# Changing an antibody Fv against PafB, residue by residue

This site on the mycobacterial protein PafB poses a mixed chemical problem. Its strands and loops place glutamates and arginines beside small hydrophobic patches and exposed backbone, so a binder has to accommodate both charges while fitting a fairly shallow surface.

Target sequence: MTPIGPAGATTVPAGVDLRSIVAQKVTEVPTGEQATVWVAEGRATALRRAGRSAGPRQLGGRDGEVIELEIRSSDRLAREITGYGADAIVLQPGSLRDDVLARLRAQAGALA

Starting Fv: VH: EVQLVESGGGVVQPGGSLRLSCAASGFTFDSFRMSWIRQAPGKGLEWVSGITGSGDLIYYRDSVKGRFTISRDNSRKTLYLQMNSLRAEDTAVYYCARNGWLGGVRIYFAYWGQGTTVTVSS VL: DIVMTQTPLSLPVTPGEPASISCRSNQDQSDSDGNSYVEWYLQKPGQSPRLLIYKDSKRFSGVPDRFSGSGAGTDFTLRISRVEAEDVGVYYCMQESVTQDTFGQGTKVDIK

Computed backbone of the complex, before any changes:
């Protein structure tokens, strides 16, 4: 039985493939910007598969690795990264990092 | 347009030091991994060092490890290579190059500077 | 250490003829999805290198369709279907890995 929750639910609807949605966005930009994102060990697997590992890195005492990804849509990437909470942290660019932080703060404020 | 301009080359004796700079313009500098590649006179291309967009991870070829230091200043959009304990075999044209993605496919060195010449001789 | 071996090292050609350059790696650097990332570069006399082919077989923007790349695993080939005088220069393959990038020795293509 698939849980369907109102506000505050933690479940992701079954059948949604965020990698497929991102991959369907076609861009004609000859050389796209990339994000440098830290991901916690064993977490954010879809995000890791969408990018290239730059190697292992501890952040805040947690094991993880740095992933380099193309920024095809800043808005969609920010939303995806926000969904991982503390398990995915934007290192660069600053504009994407600030966007994700603002989204996280808005989520926390809405729960208050 | 993407522009990369190297500077800081010169003539130096063995054991000396030089600092190379690469001034970047026309793109969001901190969104890209950067590399140094060199070419000795009459020889092929040789990757030297690389640095992630955030500067969190840094890579060197073995022959320069401990002598060269790559760094970046994202606020000044500048890449650096500090070269210490220079040897005759370090004589080369040094290029900076930008990495990037194209349509979900990684590409490595789509954009290159014009190079700066380092000559190590007595 | 990764070593990329190009053959031939010198390739005299007549305009209008095909040309082929081989690049062989001593290690398979394919990622976990089976993708390899070999690039081909042309350095014309007195110029900086120019990207021709990336991800083994994809032409970079502005590269004529007479250039094609192929290969997988450890064996890669650049082919010029009909050489033109402007194609003279030194061709390099390059293989990317997580911690290092490695160029082949170069193949000098010249009009005989």

All structures and binding changes here are computational predictions, not experimental observations. Numbering runs sequentially along each chain, not by an antibody scheme. Each variant is compared with the parent, meaning the best design at that point.

## Heavy-chain R98G/G104I

R98G/G104I is predicted to be strongly deleterious. In the parent, heavy-chain Arg98 has no steady target contact, while the Gly104 backbone hydrogen-bonds to target Glu70. The variant has no reliable docked structure. Isoleucine may strain the loop, or losing arginine may unsettle its base, but the pair cannot separate these explanations.

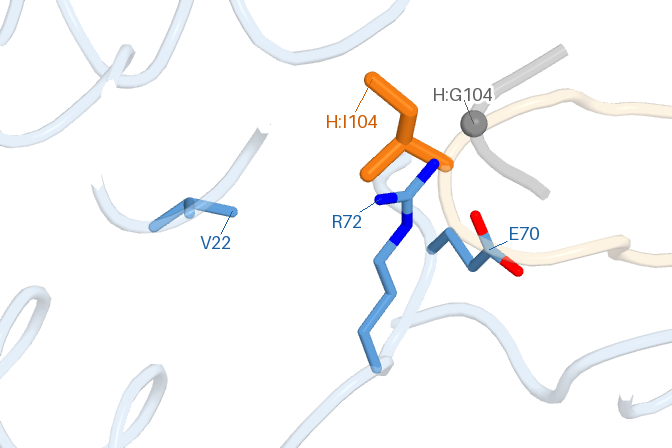
Heavy-chain G104I overlaid on the parent's pose near target Val22, Glu70 and Arg72, with old side chains gray, new ones orange and target residues blue. Here and below, any dashes link polar atoms that lie close in one sampled model; the text goes by what most predictions agree on, which may be fewer bonds.

## Heavy-chain R106Y

R106Y is predicted to destabilize the complex severely. Heavy-chain Arg106 lies against target Arg52 despite their like charges, and with tyrosine the model finds no convincing binding mode. Arginines can stack face to face, and target Glu68 is nearby, so this charge may be better placed than it looks.

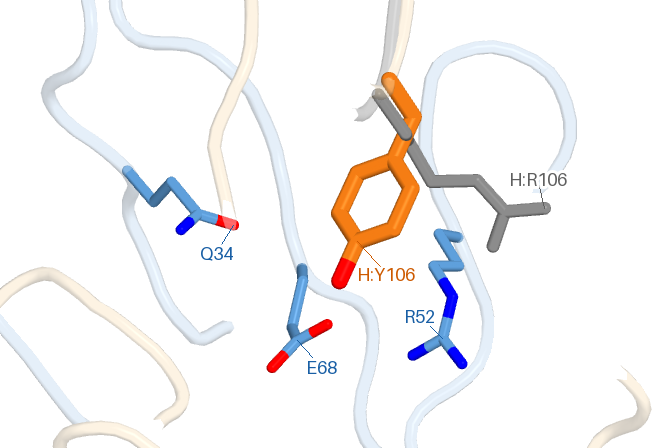
Heavy-chain R106Y with target Gln34, Arg52 and Glu68.

## Heavy-chain D56N

The prediction for D56N is strongly deleterious. Heavy-chain Asp56 rests against target Arg57 and forms a salt bridge with it, whereas the asparagine variant cannot be placed with confidence. Asparagine keeps nearly the same shape, which points to the negative charge as the important feature.

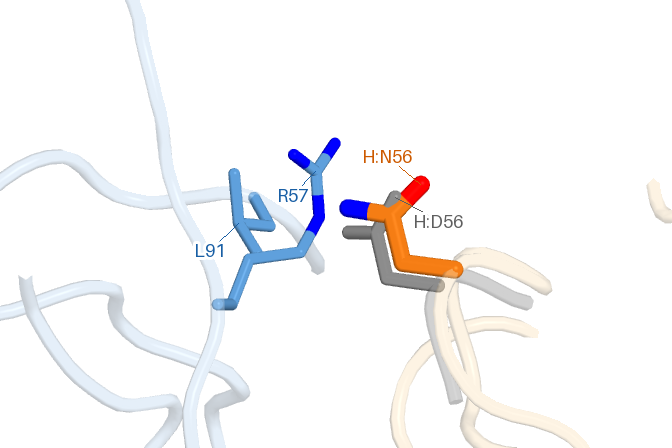
Heavy-chain D56N overlaid on the parent's pose near target Arg57 and Leu91.

## Heavy-chain G53A

G53A is predicted to stabilize the complex greatly and becomes the parent. Heavy-chain Gly53 only grazes target Thr36 and Gln92, but alanine packs against Gln92. The pose shifts, and heavy-chain Ser54 gives up its packing on both residues. The methyl group probably fills a small gap and may also stiffen CDR-H2.

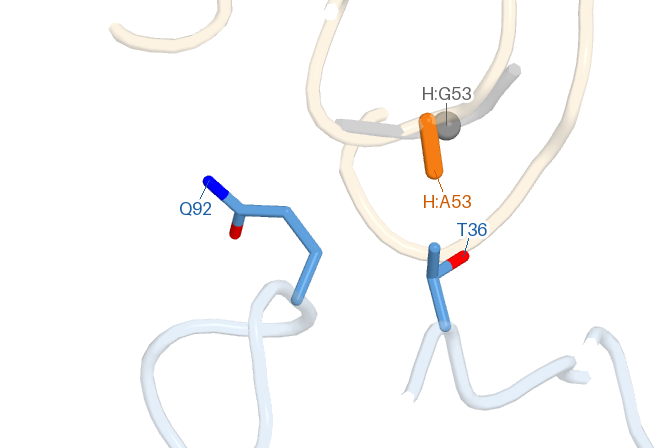
Heavy-chain G53A with target Thr36 and Gln92.

## Heavy-chain G104D

G104D is predicted to be highly deleterious. The parent has a backbone hydrogen bond from heavy-chain Gly104 to target Glu70; the variant has no dependable pose. Charge repulsion could contribute, but a need for glycine's small size or backbone freedom would also fit the isoleucine result.

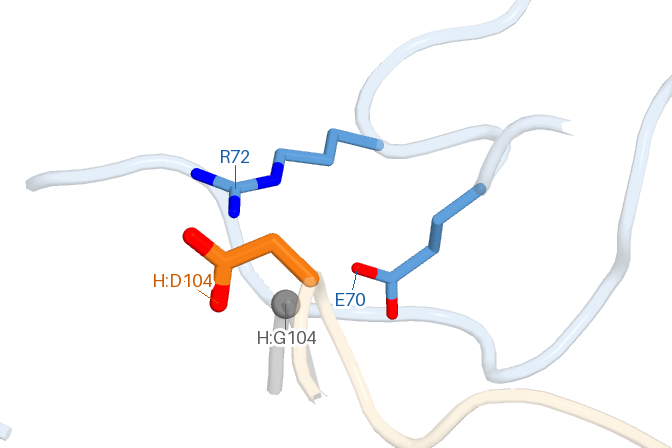
Heavy-chain G104D overlaid on the parent's pose near target Glu70 and Arg72.

## Heavy-chain D30N/S54R

Together, D30N/S54R are predicted to destabilize the complex sharply. In the parent, heavy-chain Asp30 packs against target Gln92 and Pro93 and hydrogen-bonds to the Gly94 backbone, while heavy-chain Ser54 touches target Leu91. No trustworthy complex emerges for the variant. Asparagine may accept that hydrogen bond less well, or arginine may crowd the site.

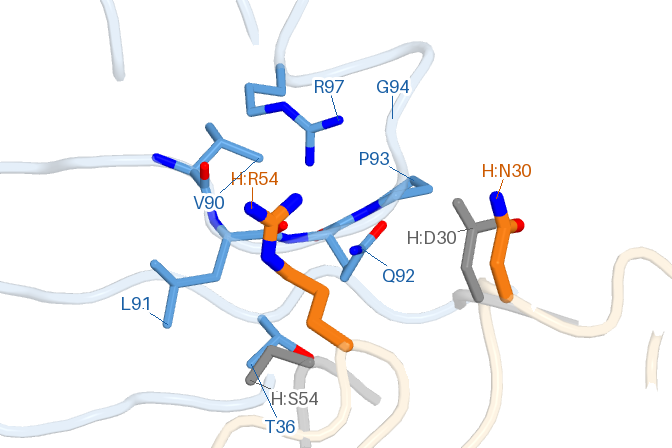
Heavy-chain D30N/S54R overlaid on the parent's pose near target Thr36, Leu91, Gln92, Pro93 and Gly94.

## Heavy-chain T28S/T52I

T28S/T52I is predicted to be strongly beneficial, and both changes carry forward. Heavy-chain position 28 trades a hydrogen bond to target Glu33 for simple packing. Heavy-chain Ile52 lightly touches target Thr36 and Val66 as well as Ala54 and Glu68, which threonine already reached.

As the pose adjusts, heavy-chain Trp101 gains a backbone hydrogen bond with target Gly32, and heavy-chain Asp30 leaves target Gln92. Better hydrophobic filling is plausible, though neither change is tested alone.

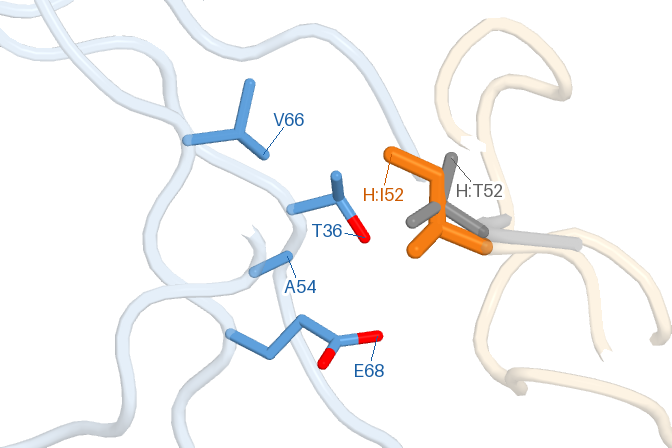
Heavy-chain T52I with target Thr36, Ala54, Val66 and Glu68.

## Light-chain D31Q

D31Q is predicted to be neutral, so the parent stays. Neither aspartate nor glutamine makes steady target contact here, which probably explains why removing the charge matters little in this pose.

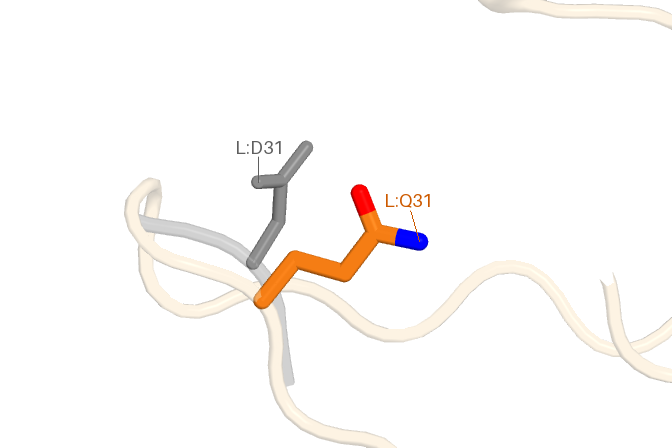
Light-chain D31Q, with no target residue near enough to show.

## Heavy-chain D30H/S54G

A large destabilization is predicted for D30H/S54G. Heavy-chain His30 lacks aspartate's hydrogen bond to target Gly94 and only brushes Pro93. Heavy-chain Gly54 loses serine's packing on target Leu91 and just reaches Gln92.

The heavy chain also loses the contacts of Ala53 with target Gln92, Leu57 with target Gly55, and Trp101 with the target Gly32 backbone. New packing on target Glu68 and Gly51 apparently cannot compensate.

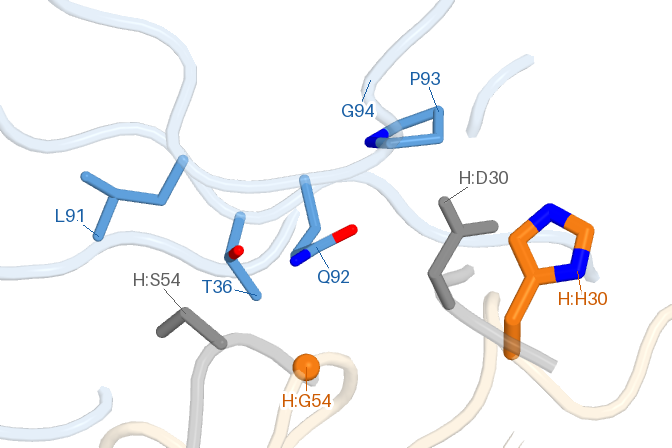
Heavy-chain D30H/S54G with target Thr36, Leu91, Gln92, Pro93 and Gly94.

## Heavy-chain L102I

L102I comes out neutral in the prediction and is not kept. Heavy-chain Leu102 skims target Glu70, whereas isoleucine packs against target Pro30. The two similarly hydrophobic isomers seem interchangeable in this background.

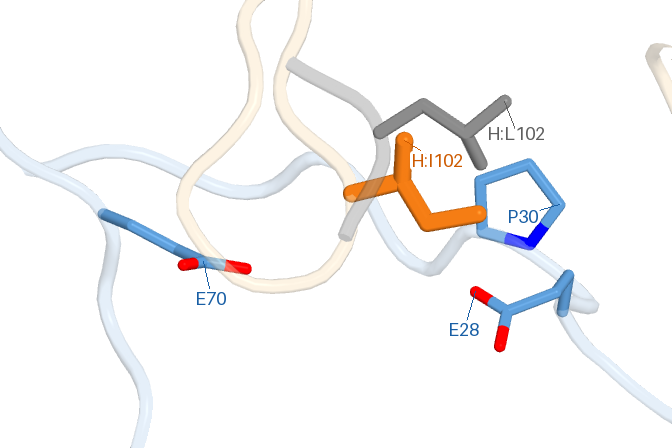
Heavy-chain L102I with target Glu28, Pro30 and Glu70.

## Heavy-chain S54M/G103Y/G104Y

S54M/G103Y/G104Y is predicted to be severely deleterious. The parent's heavy-chain Ser54 contacts target Leu91, and both glycines hydrogen-bond through their backbones to target Glu70. The bulkier variant yields no credible pose. Replacing Gly104 is a likely contributor, given the aspartate result, but the other changes may also matter.

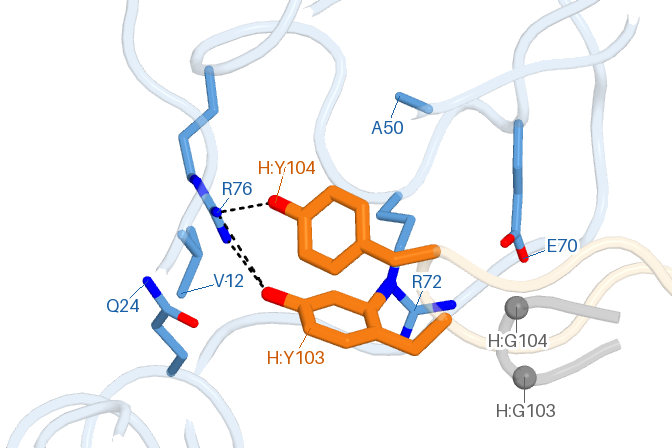
Heavy-chain G103Y and G104Y with target residues including Glu70, Arg72 and Arg76.

## Light-chain Q29R

Q29R leaves predicted stability essentially unchanged and is not retained. The pose moves, but neither side chain engages the target steadily, so the added charge appears to have no partner.

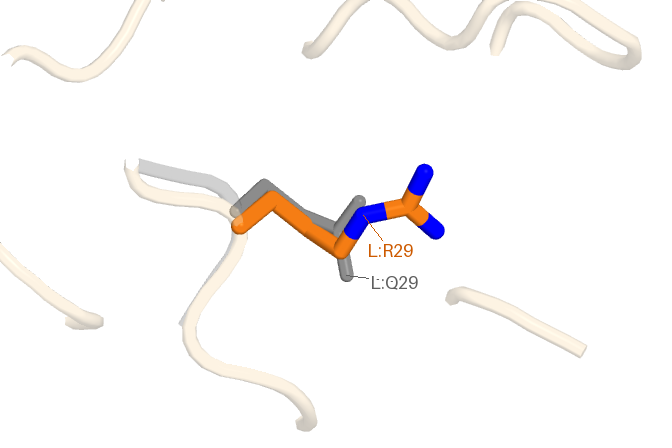
Light-chain Q29R with the parent overlaid on the new pose and no target residue near enough to show.

## Heavy-chain F32V/R33Y/I52V

F32V/R33Y/I52V is predicted to destabilize the complex substantially. Heavy-chain Phe32 packs against target Gly32 and Glu33, while valine makes only glancing contacts. Heavy-chain Tyr33 touches target Glu68 but cannot reproduce arginine's salt bridge, and heavy-chain Val52 no longer reaches target Thr36 or Val66.

In the shifted pose, heavy-chain Asp30 loses target Pro93 and Gly94, and heavy-chain Ser31 loses target Glu33. Reduced packing and lost charge pairing could both contribute.

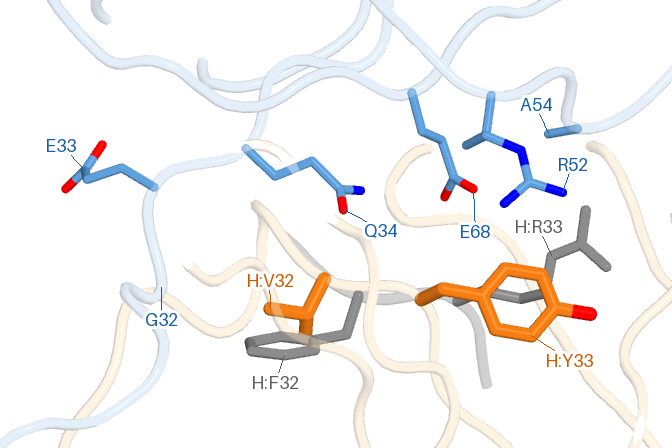
Heavy-chain F32V and R33Y with target Gly32, Glu33, Gln34, Arg52, Ala54 and Glu68.

## Heavy-chain G103Y with light-chain S30L/E96D

This combination is predicted to be neutral, leaving the parent in place. Heavy-chain Tyr103 loses glycine's backbone hydrogen bond to target Glu70 and only grazes Glu70 and Arg72. Light-chain Asp96 preserves glutamate's salt bridge with target Arg52, and light-chain position 30 has no steady contact either way. Heavy-chain position 103 thus seems more tolerant than 104, at least alongside these changes.

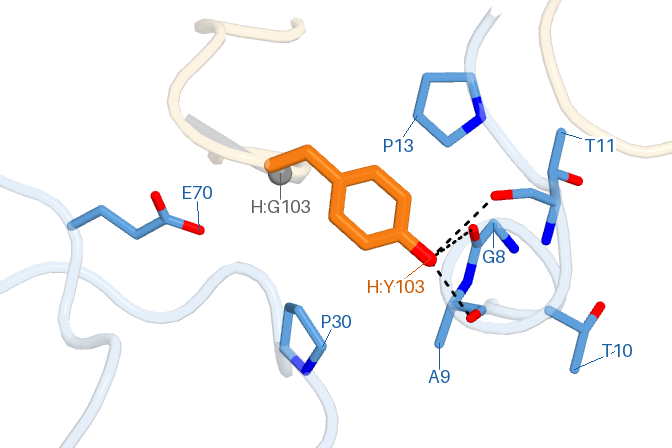
Heavy-chain G103Y with the parent overlaid on the new pose, near target residues including Thr10, Pro13, Pro30 and Glu70.

## Heavy-chain L102I with light-chain S36N/D101A

This combination is predicted to be beneficial and becomes the parent. Heavy-chain Ile102 now packs against target Thr31, replacing leucine's slight contact with Glu70. Neither light-chain position contacts the target steadily, before or after.

The pose shifts: heavy-chain Arg98 and Asn99 gain hydrogen bonds to target Thr31 and Gln34, respectively, and heavy-chain Trp101 packs against target Glu68. Heavy-chain Ser31, Leu57 and Gly103 lose contacts with target Glu33, Gly55 and Glu70, respectively. Since L102I alone is predicted to be neutral, the light-chain changes may help indirectly by repositioning the loops.

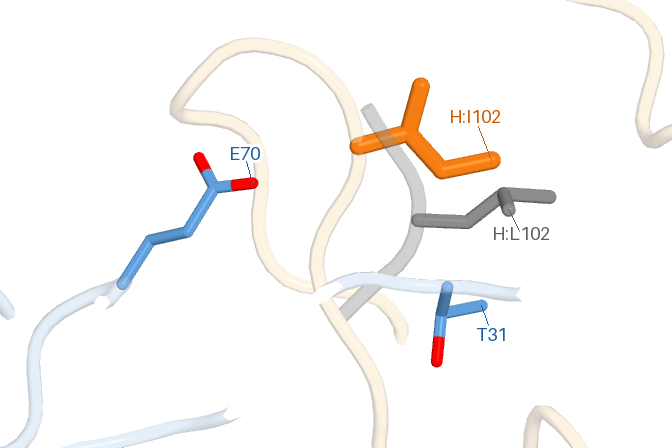
Heavy-chain L102I with target Thr31 and Glu70.

## Heavy-chain F32Y/I52T with light-chain D31Q

These changes are predicted to be strongly deleterious. Heavy-chain Tyr32 keeps phenylalanine's packing on target Glu33 and hydrogen-bonds to the target Gly32 backbone, but heavy-chain Thr52 loses isoleucine's reach to target Thr36 and Val66. Light-chain Asp31 forms a salt bridge with target Arg52 in this parent, and glutamine loses it, so the earlier neutral result need not apply.

The pose moves, adding some packing elsewhere but separating heavy-chain Asn99 from target Gln34, and heavy-chain Ile102 and Tyr111 from target Thr31. No single change can be blamed.

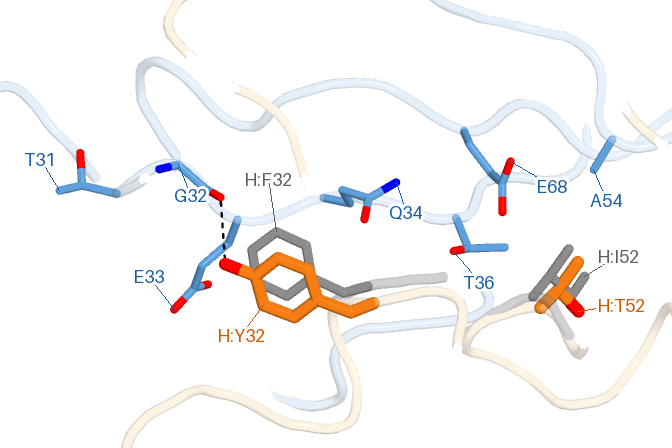
Heavy-chain F32Y/I52T with target Thr31, Gly32, Glu33, Gln34, Thr36, Ala54 and Glu68.

## What this target wants from a binder

The best design combines heavy-chain T28S/T52I/G53A/L102I with light-chain S36N/D101A. It has a confidently modelled interface and is predicted to bind far better than the starting Fv.

Final Fv: VH: EVQLVESGGGVVQPGGSLRLSCAASGFSFDSFRMSWIRQAPGKGLEWVSGIIASGDLIYYRDSVKGRFTISRDNSRKTLYLQMNSLRAEDTAVYYCARNGWIGGVRIYFAYWGQGTTVTVSS VL: DIVMTQTPLSLPVTPGEPASISCRSNQDQSDSDGNNYVEWYLQKPGQSPRLLIYKDSKRFSGVPDRFSGSGAGTDFTLRISRVEAEDVGVYYCMQESVTQATFGQGTKVDIK

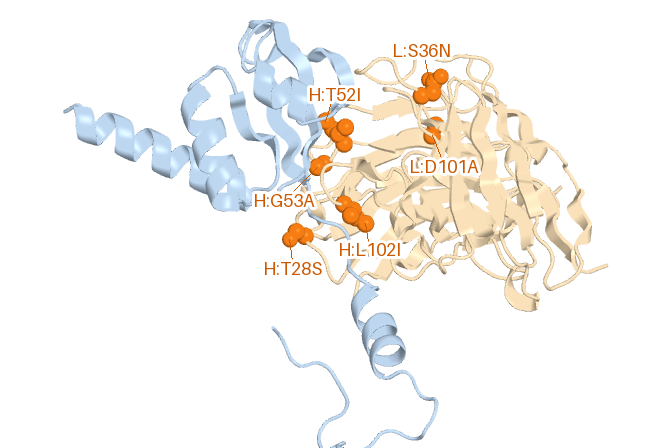
The final complex, with the target pale blue, the binder pale orange and changed side chains as orange spheres.

The predictions favor matched charges: heavy-chain Asp56 against target Arg57, heavy-chain Arg33 and Arg106 against target Glu68, and light-chain Asp31 near target Arg52. Single changes support Asp56 and Arg106 most directly.

For shape, they favor a small methyl group at heavy-chain 53 against target Gln92 and glycine at heavy-chain 104 beside target Glu70. Combined changes also suggest keeping heavy-chain Ile52, Phe32, Asp30 and Ser54. Heavy-chain Trp101, never varied, spans target Gln34 and Glu68 to Glu70, while heavy-chain Arg98, Ile102 and Tyr111 gather around target Thr31.

The predictions argue against neutralizing heavy-chain Asp56, exchanging Arg106 for tyrosine, or adding a side chain at Gly104. They also suggest rechecking apparently idle positions whenever the pose moves, since a residue without a partner in one parent can have one in the next.